# Substitutions in a minibinder against a Vibrio HK97 gp10 family phage protein

Target, an HK97 gp10 family phage protein from Vibrio, or possibly one domain of it: MAIKKSIGMSMESDKIMARLHRIGERVQKHSLDVMRRYAARVEKLAKLNVPVEDFHVEDAIVSQEKRTGQNRRVEITVGVDPDLLRQFSGQDYDYSIWLHESQYNLGELSAYKATLVASEDPRASVGNKFVERALYAVEDEAIRETKKAVKKAIKG

Starting binder, 89 residues in three helices: MTAKEIIKLINRLFSKLKKDYAKRLEEAEKAGEDAELPDEFFQQLDLILILLEQAIDVAETQEEIQSIIDIVMSPKDLVDDVQRRIDMN

Folding the sequences together gives this model.
């Protein structure tokens, strides 16, 4: 094909579209940076909140990233990885669901842990719903930090 | 206006903007000429950026913030698609 048959937008139009593209990239990068910090805080707090007998559930709490929405959206989840829990515990089923959702009394080791966690994080409390409670504990901060990051990225 | 109302307005404006952009590119390809965006396009873009700042200021939930992120990310697909169409073979 001859070079003069190449089709494109005008230079001014291309500059504006490139600006929009760069704003989108900055928004994605900045919001992902905040999401990663938020996920790390949720993970750490969930590990403080989880009841303990042999540390298998605590050690299986991880953050995982995946892309969705045609690879444009990044989701970060915090939770018990059932494959890691199976590997650590030697059991074939995921008992962490029961541990998270049920109501129960703490065993001796968990009760001892409960006396210690407040010095690490005053929001920590050993018991059920250890991931859910960690998420809610930091949610307002994560929202505020994400808003700041997005606003900064839009303005440049 | 609430964040949801501002987001709805932005979505309508962006939808119109994307359609106008794609139509002009298609017409330029048929004519063998470079496309030119009208002045109204740039004015609408400036309005959308102002509305995005207003929306993020009043957003209260992660869902609202994610909607704003998704809107800002949507032009990337349009620009990438245009570049692929006008690439040298």
């Amino acid at each position: 094909m001859a070079i003069k048959k190449s089709i494109g937008m005008s230079m001014e139009s291309d500059k504006i579209m490139a600006r929009l593209h760069r704003i989108g990239e900055r928004v994605q990068k900045h919001s992902l940076d905040v999401m990663r910090r938020y996920a790390a805080r949720v993970e750490k707090l969930a590990k403080l909140n989880v009841p303990v007998e042999d540390f298998h559930v605590e050690d299986a709490i991880v953050s995982q990233e995946k892309r969705t929405g045609q690879n444009r959206r990044v989701e970060i989840t915090v939770g018990v990885d059932p494959d890691l829990l199976r590997q650590f515990s030697g059991q074939d089923y995921d008992y962490s669901i029961w541990l998270h959702e049920s109501q129960y009394n703490l065993g001796e080791l968990s009760a001892y842990k409960a006396t210690l966690v407040a010095s690490e994080d005053p929001r920590a409390s050993v018991g059920n719903k250890f991931v859910e409670r960690a998420l809610y504990a930091v949610e307002d901060e994560a929202i505020r930090e994400t808003k700041k990051a997005v606003k900064k990225a839009i303005k440049g | 206006m609430t964040a949801k109302e501002i987001i709805k307005l932005i979505n309508r404006l962006f939808s119109k903007l994307k359609k106008d952009y794609a139509k002009r590119l298609e017409e330029a390809e048929k004519a063998g000429e470079d496309a030119e965006l009208p002045d109204e396009f740039f004015q609408q873009l400036d309005l959308i950026l102002i509305l995005l700042e207003q929306a993020i200021d009043v957003a209260e939930t992660q869902e609202e913030i994610q909607s704003i992120i998704d809107i800002v990310m949507s032009p990337k697909d349009l620009v990438d698609d245009v570049q692929r169409r006008i690439d040298m073979n």

The site is mostly helical. Binder helices 2 and 3 cover a nonpolar surface that includes target I16, M17, L20, I23, V27 and V150. Binder D57 and D70 form salt bridges with target K151 and R73, and the loop after helix 1 pairs with the target's backbone at G8 and S10.

Nothing here is measured: all structures and effects on binding are computed. Each variant is made from the baseline, the best design so far, and compared with it. Residues belong to the binder unless marked as the target's.

## E29R, F42L and I65L

Checked in silico, this trio looks like a large downgrade. In the baseline, F42 rests against target S13 and I16, I65 meets target K147, and E29 grazes target I7. The variant cannot be placed reliably, so its new contacts are unknown and no single substitution can be blamed.

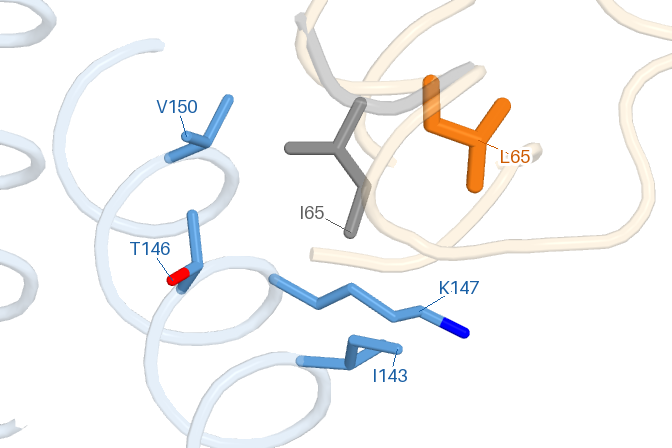
I65L beside target I143, T146, K147 and V150, with the old side chain gray, the new one orange and target residues blue. In every panel, a dashed line is a polar contact in that particular model; the text counts only contacts that most of the models share.

## A59D

My prediction is that A59D greatly weakens binding. A59 lies in the loop between helices 2 and 3, where its backbone hydrogen-bonds to target K147. No dependable complex emerges with aspartate, which may disturb the turn that presents this backbone.

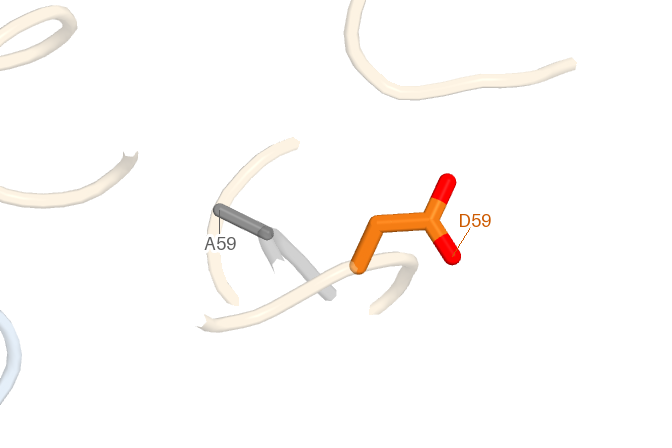
A59D, with no target residue near enough to draw.

## L47N

Variant L47N, modelled against the target, shows a large loss in affinity. L47 has no consistent target contact and the variant's position is uncertain, so contacts do not explain this. Asparagine is polar and a poor helix former, so it may destabilize helix 2.

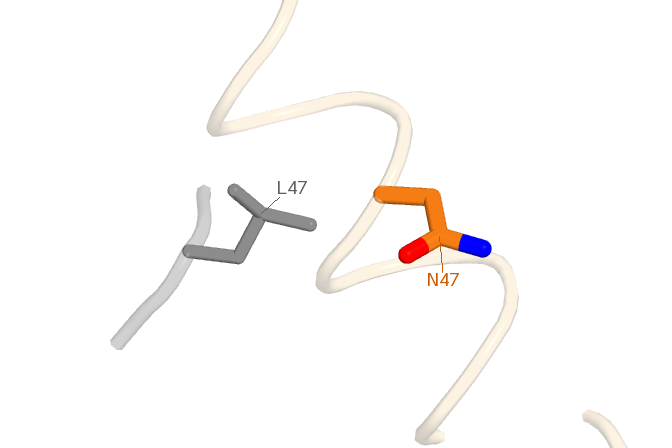
L47N, with no target residue in drawing range.

## L49M

In silico, L49M looks like an upgrade, and it becomes the baseline. L49, in helix 2, only brushes target R19 and I23, whereas methionine settles against target L20 and I23. Its longer, flexible side chain plausibly reaches this nonpolar patch more easily.

The binder also shifts. D39 gains hydrogen bonds to target S10 and S13, and F42 reaches target M9, while M73, P75 and L78 give up some packing.

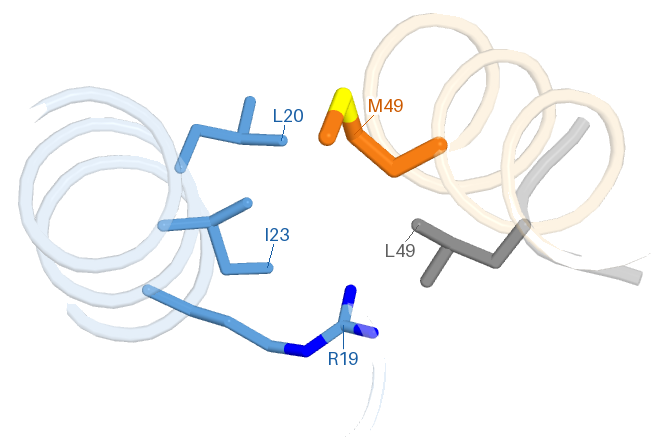
L49M with target R19, L20 and I23.

## L25R and Q83S

I expect this pair to weaken binding. L25, in helix 1, lies against target I7, but arginine only skims target I7 and M9, perhaps because its charge suits them poorly. Serine loses Q83's faint contact with target M17. The binder moves, and D39's hydrogen bonds disappear.

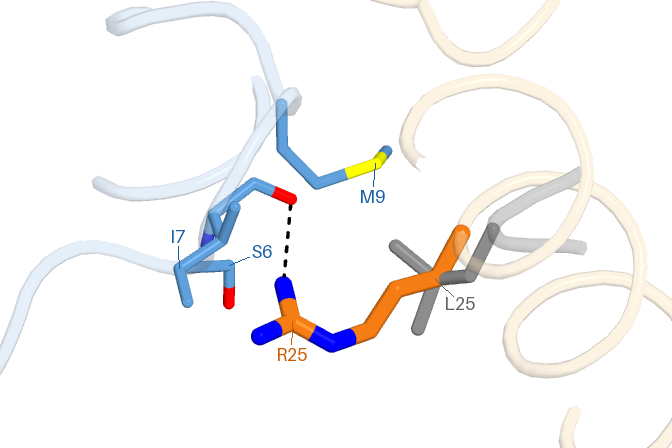
L25R with target S6, I7 and M9.

## Q83W

For variant Q83W, the computed result is a large loss in affinity. Q83, in helix 3, barely reaches target M17, and tryptophan yields no trustworthy placement. The bulky ring may not fit here, though no contact confirms that.

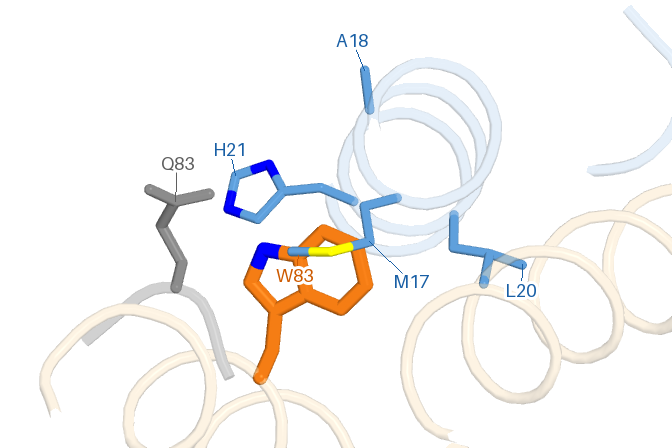
Q83W with target M17, A18, L20 and H21.

## Q62V and V82Y

Checked computationally, these two look like a downgrade. Position 62 touches target I143 either way. V82 sits against target I7 and M17, whereas tyrosine meets target M9 and hydrogen-bonds to target D14. The binder shifts and loses D39's hydrogen bonds, suggesting that a new bond need not repay a rearrangement.

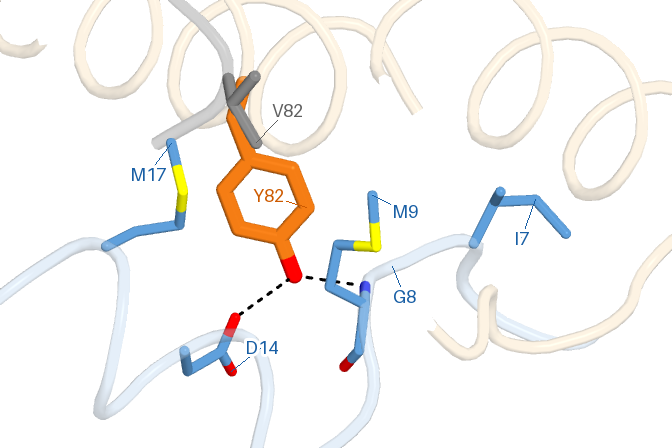
V82Y with target I7, G8, M9, D14 and M17.

## E29K, L37I and I86A

My prediction is that this combination weakens binding. Lysine loses E29's contact with target K5. Isoleucine trades L37's packing against target I7 for a glancing touch on target G8. Alanine meets target S6, where I86 covers target I7 and M9. Reduced nonpolar coverage is a plausible cause.

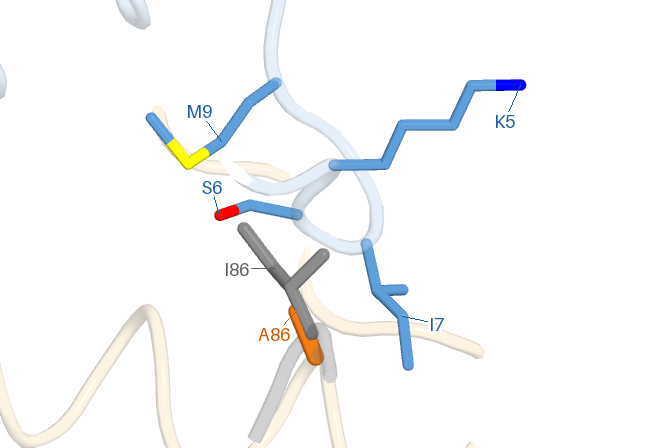
I86A with target K5, S6, I7 and M9.

## L37Y

Variant L37Y, modelled with the target, loses affinity. This loop residue leaves target I7 for target E12, S13 and I16. As the binder moves, D39 loses its hydrogen bonds and F42 leaves target M9. The larger ring seems to gain its contacts at its neighbors' expense.

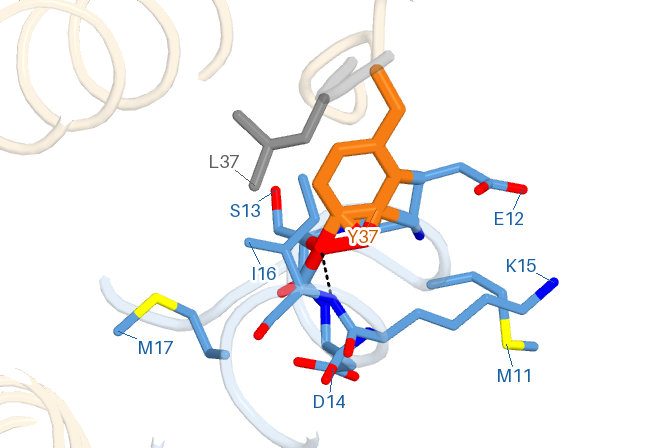
L37Y beside the target stretch from M11 to M17.

## D39S, F42L and R85Q

In silico, this set looks like a severe downgrade. In the baseline, D39 bonds to target S10 and S13, F42 nestles among target M9, S13, I16 and M17, and R85 touches target I7. The variant has no reliable placement. Serine removes a negative charge near target E12, but any relief is apparently outweighed.

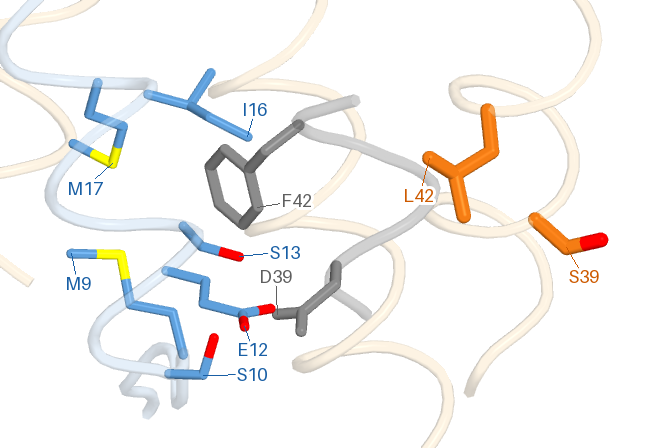
F42L and D39S with target M9, S10, E12, S13, I16 and M17.

## D46S and D57L

I expect these substitutions to weaken binding greatly. D46 forms a salt bridge with target R19, while D57 pairs with target K151 and K155 and bonds through its backbone to target K147. Serine and leucine offer only packing, against target I16 and K151 respectively. Removing both acids from this positively charged surface probably explains the loss.

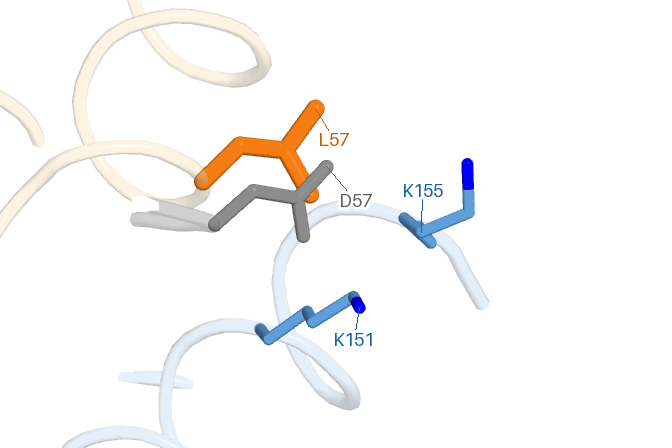
D57L with target K151 and K155.

## E29N, L37E and E60L

This variant gives a computed loss in affinity. Position 29 exchanges target K5 for a light touch on target S6, and position 60 loses its marginal contact with target I143. Glutamate at 37 leaves target I7 and hydrogen-bonds to the target backbone at D14, K15 and I16. As with L37Y, the binder shifts and sheds D39's bonds and F42's contact with target M9, which may outweigh the gains.

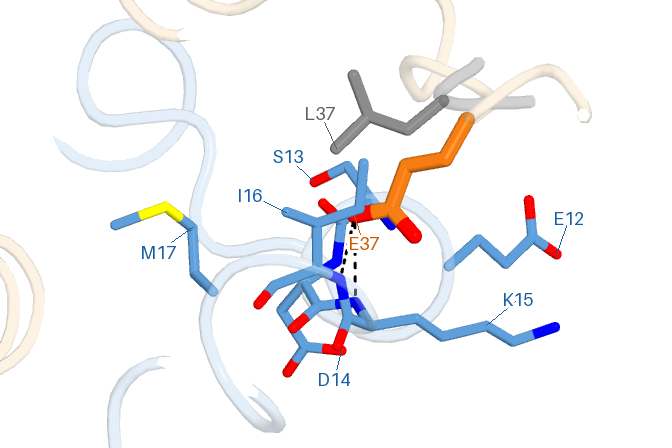
L37E beside the target stretch from E12 to M17.

## L45M and I65P

Checked in silico, this pair looks like a major downgrade. L45 and I65 contact target L20 and K147 respectively, and their replacements cannot be located with confidence. Proline lacks the backbone hydrogen that helical bonding uses and may distort helix 3, but its effect is not isolated.

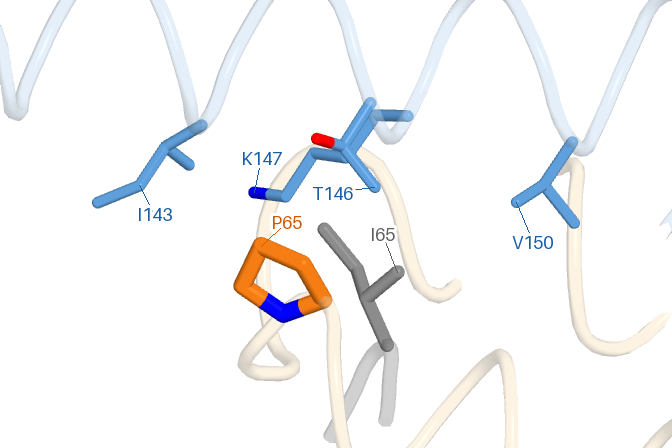
I65P with target I143, T146, K147 and V150.

## D39N and Q62K

My prediction is that these two sharply weaken binding. D39 bonds to target S10 and S13, and Q62 lies against target I143, but the variant gives no credible complex. Both substitutions make the binder more positive, which may suit this lysine- and arginine-rich site poorly.

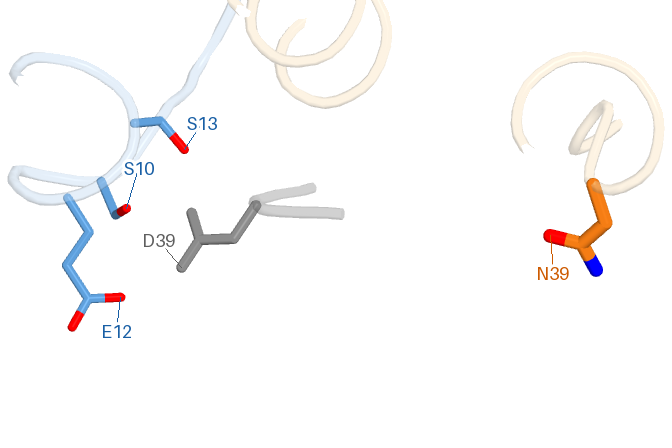
D39N with target S10, E12 and S13.

## Q54E, I65N and V82I

Modelled against the target, this variant gains affinity, and all three substitutions join L49M in the baseline. Like I65, N65 contacts target K147, but it also meets target T146 and hydrogen-bonds to the backbone of target I143. Nearby, Q62 gains a hydrogen bond to target T146.

Position 54 still makes no lasting contact, and I82 keeps valine's partners, target I7 and M17. The new polar bonds are a likely explanation, although any of the three substitutions could contribute.

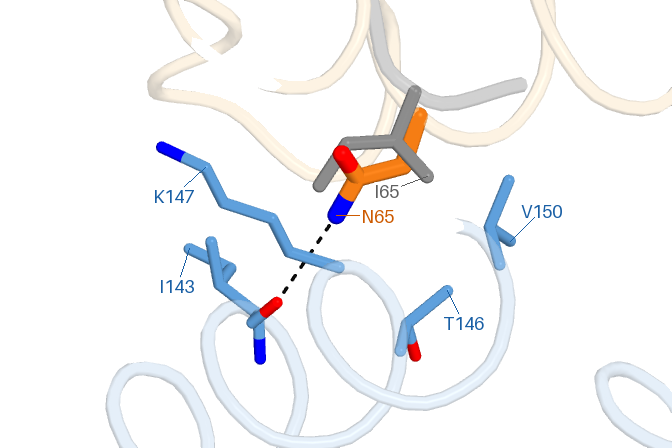
I65N with target I143, T146, K147 and V150.

## K18Q and D34N

In silico, this pair looks like an upgrade, and both are kept. Position 18, in helix 1, has no stable target contact before or after. Loop position 34 moves from target S6 to target A2 and K4, and I69 gains a backbone hydrogen bond to target Q28. A better fit to the target's N-terminal segment may help, but the two effects cannot be separated.

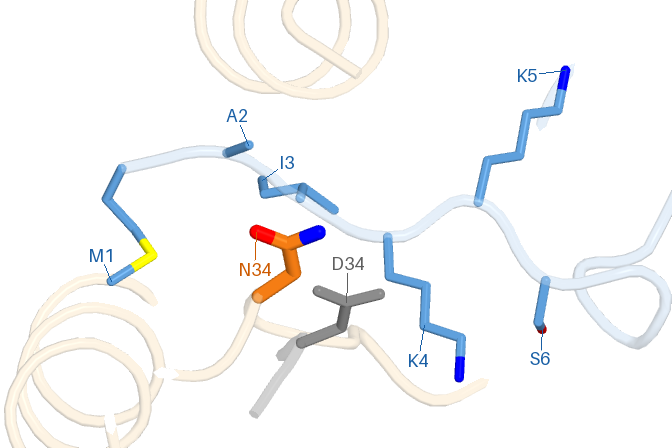
D34N beside the target stretch from M1 to S6.

## The resulting design

The best design carries K18Q, D34N, L49M, Q54E, I65N and V82I: MTAKEIIKLINRLFSKLQKDYAKRLEEAEKAGENAELPDEFFQQLDLIMILLEEAIDVAETQEENQSIIDIVMSPKDLVDDIQRRIDMN

It is predicted to bind far better than the start, and its interface is modelled with confidence.

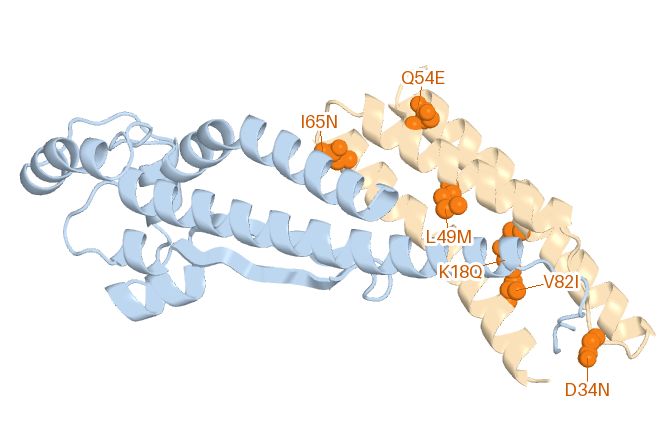
The whole complex, with the target pale blue, the binder pale orange and side chains that differ from the start as orange spheres.

## What this target wants

The predictions favor a nonpolar center. F42, L45, M49, I56, I69, V72 and V79 cover the target's helices, and flexible methionine at 49 is the only gain traced to a single substitution.

Around this center they favor acids, with E53 facing target R19, D57 facing target K151 and K155, D70 facing target R73, and D77 facing target R72. Neutral amides at 62 and 65 supply hydrogen bonds to target T146 and the backbone of target I143. In the final model, N34, A35, I82, R85 and I86 help hold the target's N-terminal segment through packing and backbone bonds.

The predictions disfavor large aromatic rings at 37 and 83, asparagine at 47 and aspartate at 59. Less certainly, because the changes come in combinations, they argue against shrinking F42, placing proline at 65 and removing the acids at 39, 46 and 57.